Researcher: The target is RsfS from Synergistales, a ribosomal silencing factor. The site spans strands, loops and helical segments, and the binder is an antibody Fv.

Target sequence: MNILKEDLVRRYGWIPKVLASKKAKDIISIDISEVSGFADVFFITSSISDAHMKALLDIVTEALDERHVEYIVEGKNSNLWRLIDCGDVIIHIFSSEGREFYNLERIWGDAPQLQYDEDGEILSTASVC

Starting Fv: VH: EVQLVQSGAEVKKPGASVKVSCKASGATSTLVYMHWVRQAPGQGLEWIGYIFLFNGITTYRRKFQGRVTMTADTSTSTVYMELSSLRSEDTAVYYCARLSLSSPAFDYWGQGTLVTVSS VL: DVQVTQSPSSLSASVGDRVTITCRSSQSISESFASKLLSWYLHKPGKAPQLLIYEASKRASGVPDRFSGSGSGTDFTLTISSLQPEDFATYYCQQSGTDYSTFGQGTKVEIK

The two are predicted to dock like this:
Amino acid sequence: MNILKEDLVRRYGWIPKVLASKKAKDIISIDISEVSGFADVFFITSSISDAHMKALLDIVTEALDERHVEYIVEGKNSNLWRLIDCGDVIIHIFSSEGREFYNLERIWGDAPQLQYDEDGEILSTASVC
Amino acid sequence: EVQLVQSGAEVKKPGASVKVSCKASGATSTLVYMHWVRQAPGQGLEWIGYIFLFNGITTYRRKFQGRVTMTADTSTSTVYMELSSLRSEDTAVYYCARLSLSSPAFDYWGQGTLVTVSS
Amino acid sequence: DVQVTQSPSSLSASVGDRVTITCRSSQSISESFASKLLSWYLHKPGKAPQLLIYEASKRASGVPDRFSGSGSGTDFTLTISSLQPEDFATYYCQQSGTDYSTFGQGTKVEIK
Repeated sequence: MNILKEDLVRRYGWIPKVLASKKAKDIISIDISEVSGFADVFFITSSISDAHMKALLDIVTEALDERHVEYIVEGKNSNLWRLIDCGDVIIHIFSSEGREFYNLERIWGDAPQLQYDEDGEILSTASVC
Repeated sequence: EVQLVQSGAEVKKPGASVKVSCKASGATSTLVYMHWVRQAPGQGLEWIGYIFLFNGITTYRRKFQGRVTMTADTSTSTVYMELSSLRSEDTAVYYCARLSLSSPAFDYWGQGTLVTVSS
Repeated sequence: DVQVTQSPSSLSASVGDRVTITCRSSQSISESFASKLLSWYLHKPGKAPQLLIYEASKRASGVPDRFSGSGSGTDFTLTISSLQPEDFATYYCQQSGTDYSTFGQGTKVEIK
């Protein structure tokens, strides 16, 4: 079924911490394992500027390189949406406009979501309005 | 790095239905939205709608609402568009196209499928 | 519904000419976001459309630098600085979106 919270943290918990270390905004994860045949988890975050979007891409790809994880980057020059495809995990970095326009979160209304705080830790009482 | 290969040409009579397939290969994990666009003889490009591949949600242009159905088979990386109650005005080349993840543009297109509706 | 209108609907030109095509969108949104939705395509009979410009002004991969795009808000322009024989085609602007997408009616560029 869906990924257990403990397994999510054990396998992927480093991702939101890396993002938070570079002050990524509004970090969430969406468990897509039950509705997708190509990936298990999305991580979604917002940048505050074009330079910040690039910095977030760089720090994540550096962390992937250190872990010897293969990945593909899409939209590395985009100011709306940059994507890092690690196979089982896909990391999405949006501008505020891009996040609203593409609206991945609203479309995934039934999939389990977790929110992460400024340290990259799971929020204890996250809720979807 | 994505290739979109569509099914072959179709000849149909008025009132029939047609189902066009679009098979993706390559970096298919980047397929989030698949759009369909058509061009009738002597006409411009006309957007039909899209399917969101993660959960199958669709949006169709109003003129096609009720006649078009889009579906996806993620196990085969194939998207389908079915158009029912065909009229002669539906004679067109039908294209599938990927909406880019990094910008709202169609960067990869299928080769097109000619659908001819004639009595 | 968003509509985009191209001008002119056709034009005749010679190799080496500078060609300008305009596109106006009916949607009123912020100027910076509007340009991020605007694309230009080249289309020749028997071939799939080819993306030329995205985000109003960015060239797609492999597109020659004689093609340039500009504009913001509701008014956008595609320019071909020196027309080549392979550039005789129909050009479309498009305002893209997750809930809508609209093509202009097209501009046919013909050899004089």

Modeller: All structures and binding changes here are computational predictions, not observations. H: and L: mark the heavy and light chains, each numbered sequentially, and target residues have no prefix.

Researcher: What does H:P104→L do in CDR-H3?

Modeller: It underperforms the starting design in silico. The proline rests against L80 and F101, whereas the leucine variant cannot be placed reliably on the target. A larger side chain may fit poorly here, though that is an inference.

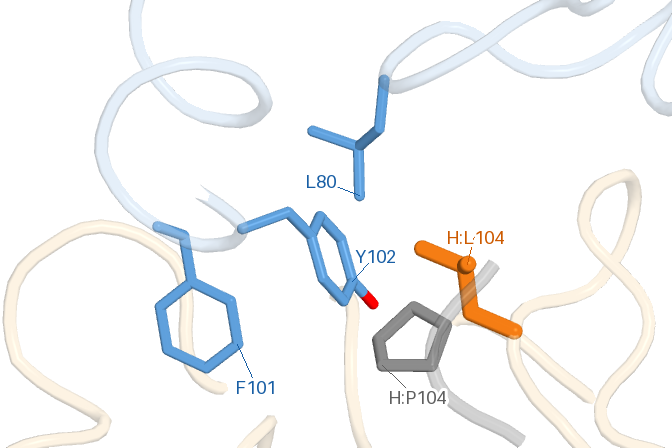
H:P104→L near L80, F101 and Y102, with the old side chain gray, the new one orange and target residues blue. These views use one predicted model apiece and draw its polar contacts as dashes; some don't hold up in repeat predictions, and the text doesn't count them.

Researcher: And L:T98→P, in CDR-L3?

Modeller: This variant outperforms the start in silico and becomes the current lead. Threonine and proline both lie against the helical residue F101, so the contacts alone don't explain the gain. Proline's nonpolar ring may suit that aromatic surface or steady the loop.

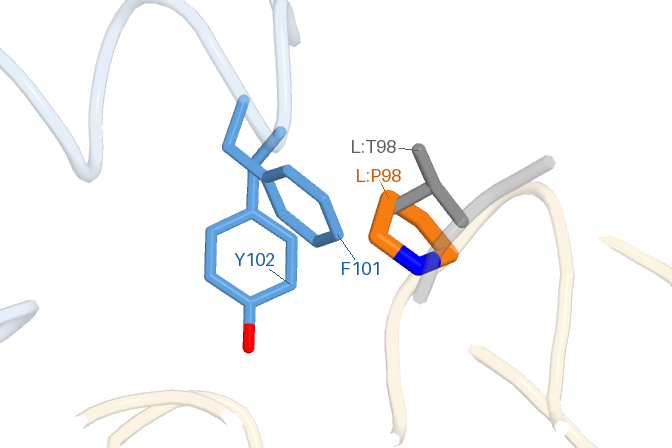
L:T98→P with target F101 and Y102.

Researcher: How does H:P104→D fare?

Modeller: It underperforms the current lead by a wide margin in silico. Proline contacts L80 in the lead, while the aspartate variant has no dependable binding geometry. Putting a charge beside a hydrophobic side chain is plausibly costly, because the carboxylate would have to shed water.

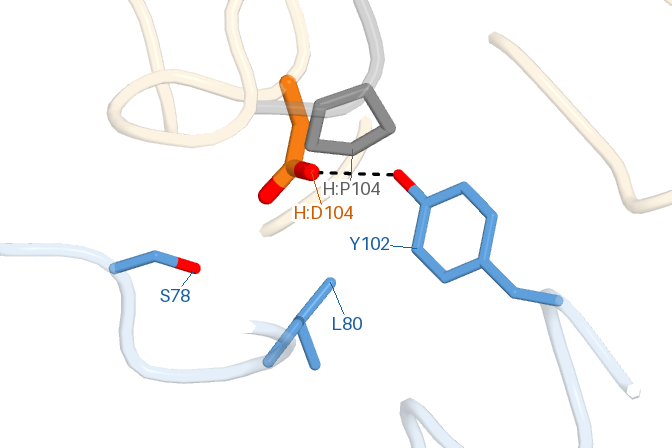
H:P104→D with target S78, L80 and Y102.

Researcher: What about H:I57→D, L:E55→T and L:S96→M together?

Modeller: In silico they outperform the current lead, and all three are carried forward. In CDR-L3, methionine settles against F101, which serine only grazed. H:D57 brushes I107 where isoleucine had no lasting contact, and L:T55 gives up glutamate's faint contact with S78, N79 and L80. Better coverage of F101 is a reasonable explanation, but no mutation is tested alone.

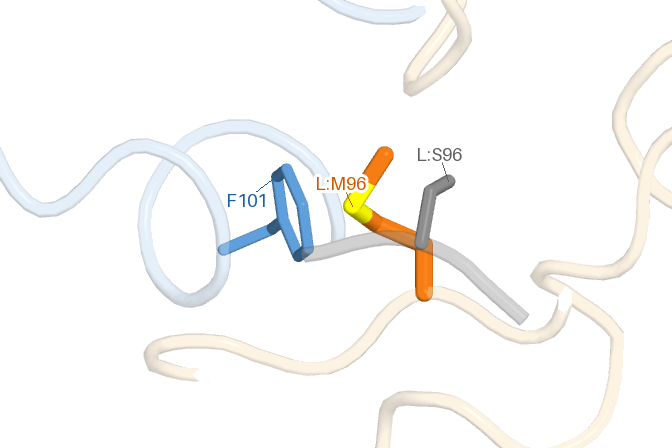
L:S96→M beside target F101, with the old binder laid onto the new pose.

Researcher: Next is H:Y33→F with H:L101→P and L:S35→K.

Modeller: That combination underperforms in silico. Without its hydroxyl, H:F33 in CDR-H1 lies against Y102 and L104 but loses the hydrogen bond to the Y102 backbone. H:P101 in CDR-H3 keeps leucine's contacts with W81 and L83 and adds E74, yet loses the backbone hydrogen bond to S78. Neither residue at L:35 engages the target steadily. The lost bonds may outweigh the new packing, which includes H:F52 on R106 and H:T74 on F38.

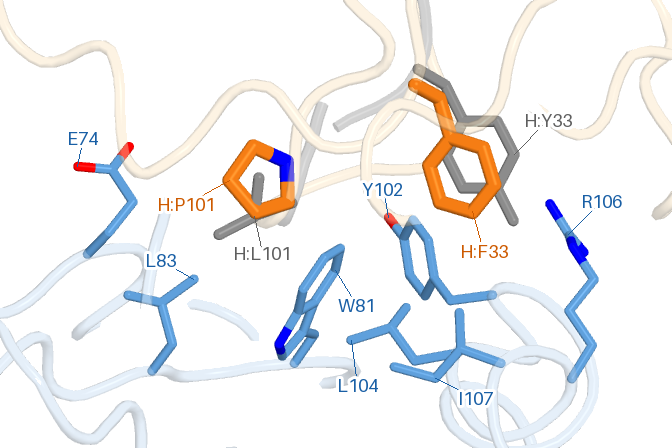
H:L101→P and H:Y33→F among target E74, W81, L83, Y102 and L104.

Researcher: What happens with H:F52→Y in CDR-H2?

Modeller: It underperforms heavily in silico. Phenylalanine nestles against I107 and W108, and with tyrosine no trustworthy pose emerges. The only addition is a hydroxyl, which suggests that this hydrophobic patch lacks either room or a partner for it.

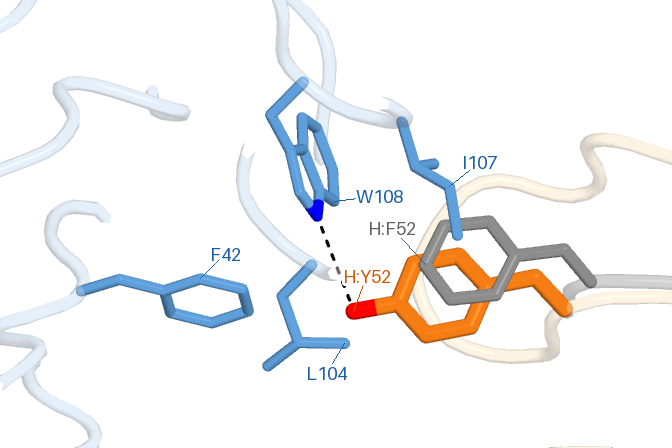
H:F52→Y with target F42, L104, I107 and W108.

Researcher: And H:F52→G combined with L:F33→I and L:K58→E?

Modeller: The variant greatly underperforms the current lead in silico. Its placement is uncertain, so I can't describe new contacts. Glycine removes the ring that met I107 and W108, whereas L:F33 only skimmed F101 and L:K58 only skimmed N79. I suspect the missing heavy-chain ring, although the effects can't be separated.

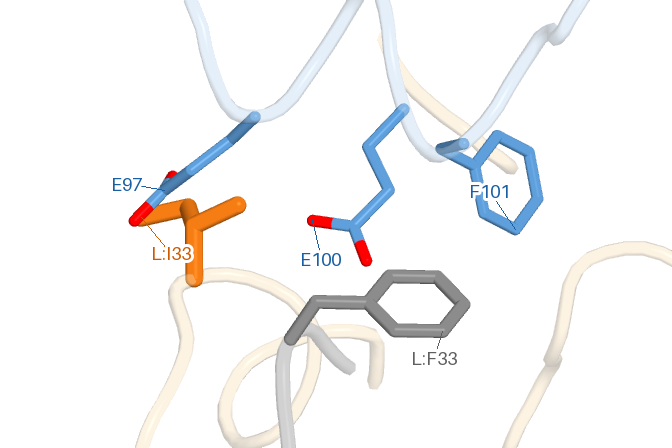
L:F33→I near target E97, E100 and F101, with the variant laid onto the earlier design's pose.

Researcher: How about H:Y33→N with H:P104→A?

Modeller: In silico, this pair underperforms severely. The lead's tyrosine hydrogen-bonds to the Y102 backbone and its proline meets L80 and F101, but the variant has no reliable pose. Asparagine may be too short to reach that backbone, and alanine offers less packing surface. Either could contribute.

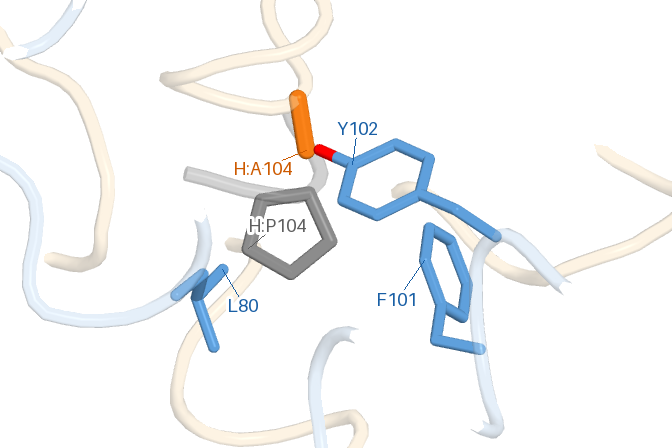
H:P104→A with target L80, F101 and Y102.

Researcher: What if H:F52→Y comes with H:L99→M?

Modeller: That underperforms by a large margin in silico. H:Y52 keeps I107 but loses W108, and methionine in CDR-H3 drops leucine's contact with Y102. The pose shifts: H:R98 gains a salt bridge to E74, but H:V32 leaves W81, and H:Y33 and H:S100 lose their hydrogen bonds to Y102. Since the tyrosine is also harmful alone, it may account for much of this.

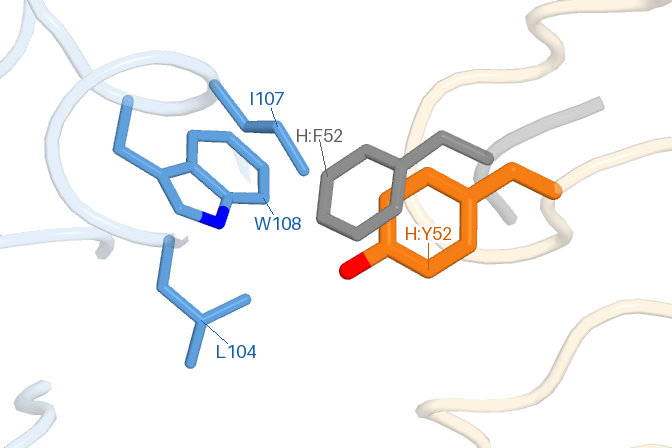
H:F52→Y with target L104, I107 and W108.

Researcher: What comes of H:P104→S with L:F33→L?

Modeller: It far outperforms the current lead in silico and takes its place. H:S104 trades proline's packing against L80 and F101 for a hydrogen bond to Y102. In CDR-L1, L:L33 now fits against L80, E97 and F101, where phenylalanine hardly reached F101.

The binder shifts too. H:T28 meets I72, and H:T30 hydrogen-bonds to D85 and, through its backbone, to E74, while H:Y33, H:S100 and H:S103 lose their hydrogen bonds to Y102. Leucine may take over the hydrophobic role as serine supplies a polar contact, but the credit belongs to the pair.

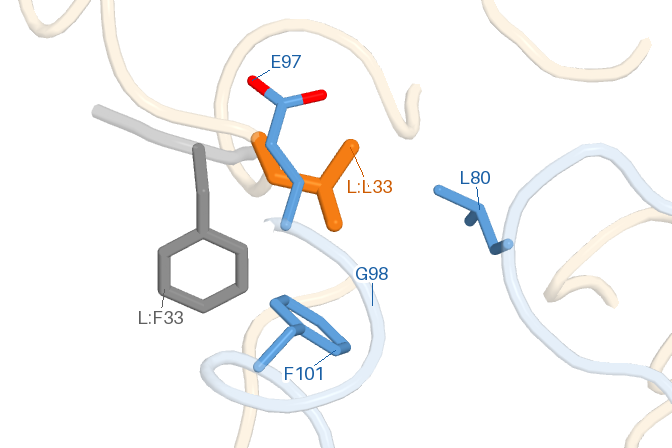
L:F33→L near target L80, E97, G98 and F101, with the old binder laid onto the new pose.

Researcher: From there, what do H:V32→M and H:L101→H do?

Modeller: They underperform the new lead sharply in silico. Methionine keeps valine's contact with W81 and extends to L83 and the target's H92. Histidine stays on W81 and L83 but lacks leucine's E74 contact and backbone bond to S78. The H:T28 contact and H:T30 hydrogen bonds vanish as well, so the bulkier pair may push CDR-H1 off the strands.

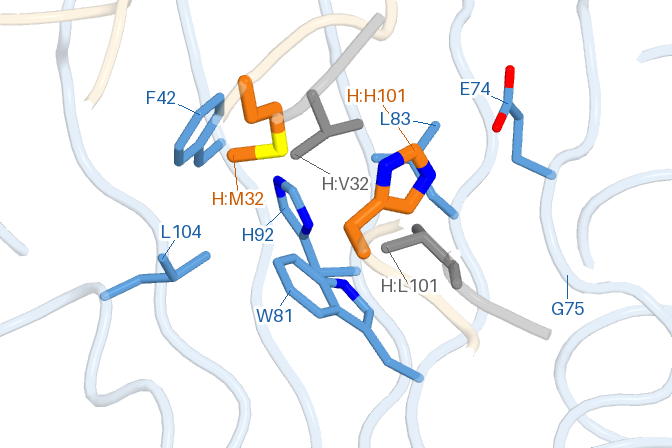
H:L101→H and H:V32→M among target E74, W81, L83 and H92.

Researcher: And H:L101→K alone?

Modeller: Lysine underperforms badly in silico. Leucine lies against E74, W81 and L83, with its backbone bonded to S78. The variant adopts a different pose, with lysine against E100 and F101. Although E74 offers an opposite charge, the surface formed by W81 and L83 seems to prefer a nonpolar partner.

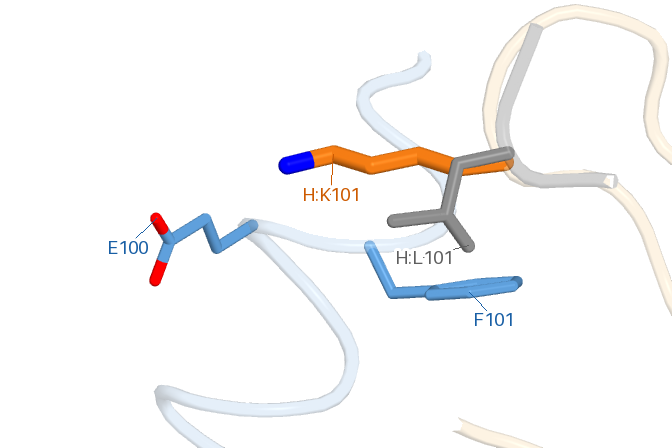
H:L101→K near target E100 and F101, with the old binder laid onto the new pose.

Researcher: How does H:S29→D with H:L99→V compare?

Modeller: In silico it strongly underperforms the current lead. Serine sits at the edge of I72 and E74, and aspartate brings a negative charge close to E74, where repulsion is likely. The shorter valine loses leucine's contact with Y102. H:T28 also leaves I72, H:T30 loses its bond to E74, and H:F52 parts from F42. Both mutations could be responsible.

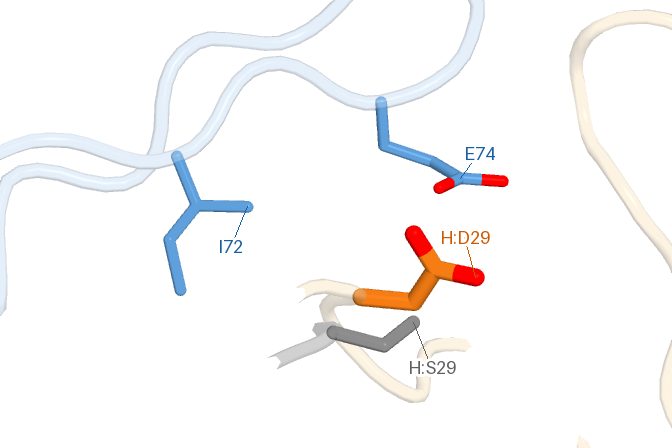
H:S29→D with target I72 and E74.

Researcher: What about H:S102→A, H:S104→L and H:F106→L, all in CDR-H3?

Modeller: Together they underperform by a long way in silico. H:L104 presses against L80 and Y102 but cannot make serine's side-chain hydrogen bond. H:102 stays in marginal contact with the loop around G75 and S78, and H:106 has no steady contact either way. The H:T28 packing and H:T30 hydrogen bonds are lost. Leucine at H:104 also hurt the starting design, so bulk there is a plausible cause.

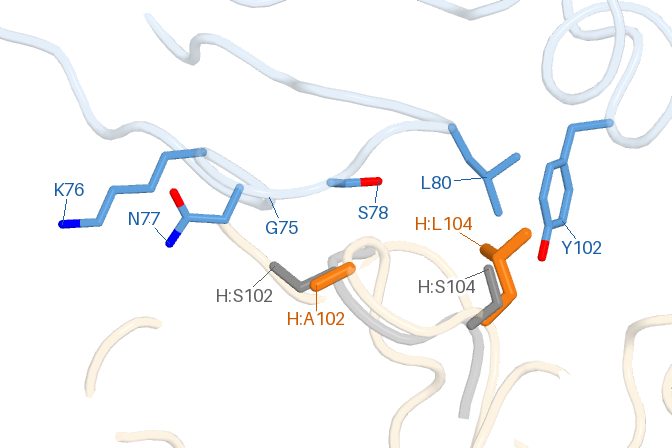
H:S104→L and H:S102→A with target G75 to S78, L80 and Y102.

Researcher: What does L:G97→S do?

Modeller: It roughly matches the current lead in silico and isn't kept. Glycine and serine both just brush F101, so this CDR-L3 position appears to tolerate a small side chain without benefiting.

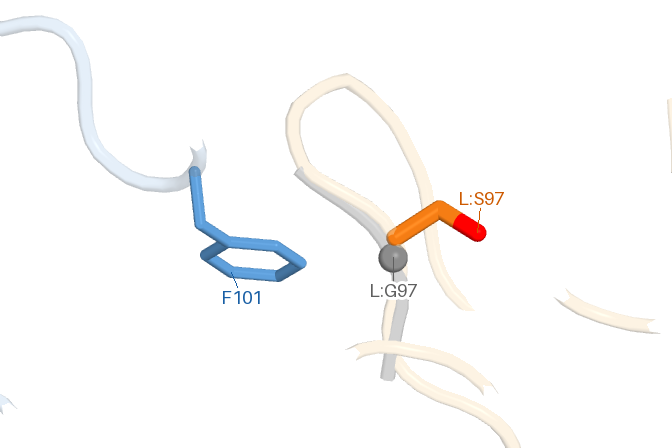
L:G97→S beside target F101.

Researcher: And H:F52→L?

Modeller: Leucine greatly underperforms in silico. Phenylalanine spans F42, L104, I107 and W108, and leucine retains only I107. H:F54 gains the target's H92 and H:L101 gains a backbone bond to E74, but H:T28 and H:T30 lose contacts with I72, E74 and D85. Hydrophobicity alone seems insufficient without the broad, flat ring.

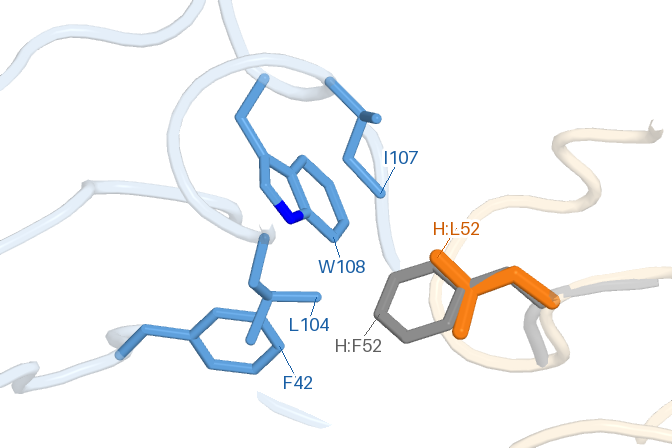
H:F52→L with target F42, L104, I107 and W108.

Researcher: Which design ranks highest overall?

Modeller: The one carrying H:I57→D, H:P104→S, L:F33→L, L:E55→T, L:S96→M and L:T98→P. It far outperforms the start in silico, and its interface is predicted with confidence.

Its sequence: VH: EVQLVQSGAEVKKPGASVKVSCKASGATSTLVYMHWVRQAPGQGLEWIGYIFLFNGDTTYRRKFQGRVTMTADTSTSTVYMELSSLRSEDTAVYYCARLSLSSSAFDYWGQGTLVTVSS VL: DVQVTQSPSSLSASVGDRVTITCRSSQSISESLASKLLSWYLHKPGKAPQLLIYTASKRASGVPDRFSGSGSGTDFTLTISSLQPEDFATYYCQQMGPDYSTFGQGTKVEIK

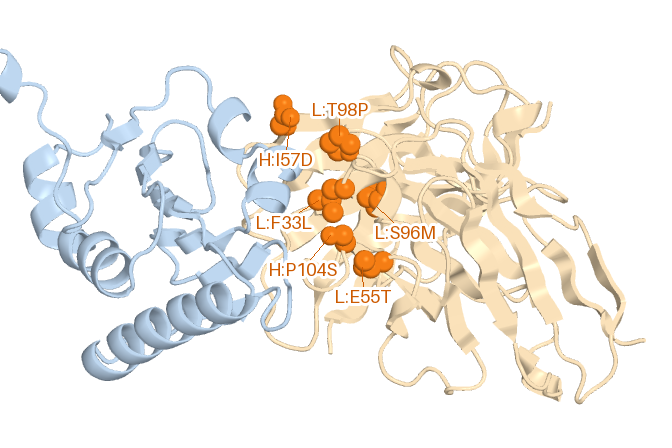
The final complex, with the target pale blue, the binder pale orange and side chains that differ from the start as orange spheres.

Researcher: So what does this target want from a binder?

Modeller: The predictions favor hydrophobic packing bordered by polar contacts. Phenylalanines at H:52 and H:54 cover the patch around F42 and W108, while aliphatic H:V32 and H:L101 meet W81. Y102 takes packing from H:Y33 and H:L99 and a hydrogen bond from the small H:S104, favored together with L:L33. Nonpolar L:L33, L:L37 and L:P98 surround F101. Among the polar contacts, H:T30 bonds to E74 and D85, H:N55 bonds to the I107 backbone, and H:R98 and L:K36 form salt bridges with E74 and E97, respectively, though those binder positions are not varied.

The predictions argue against tyrosine or leucine at H:52, lysine at H:101, and leucine or aspartate at H:104. With less certainty, because those mutations come in groups, they also disfavor an acid beside E74, replacing H:L99, and extra bulk against W81.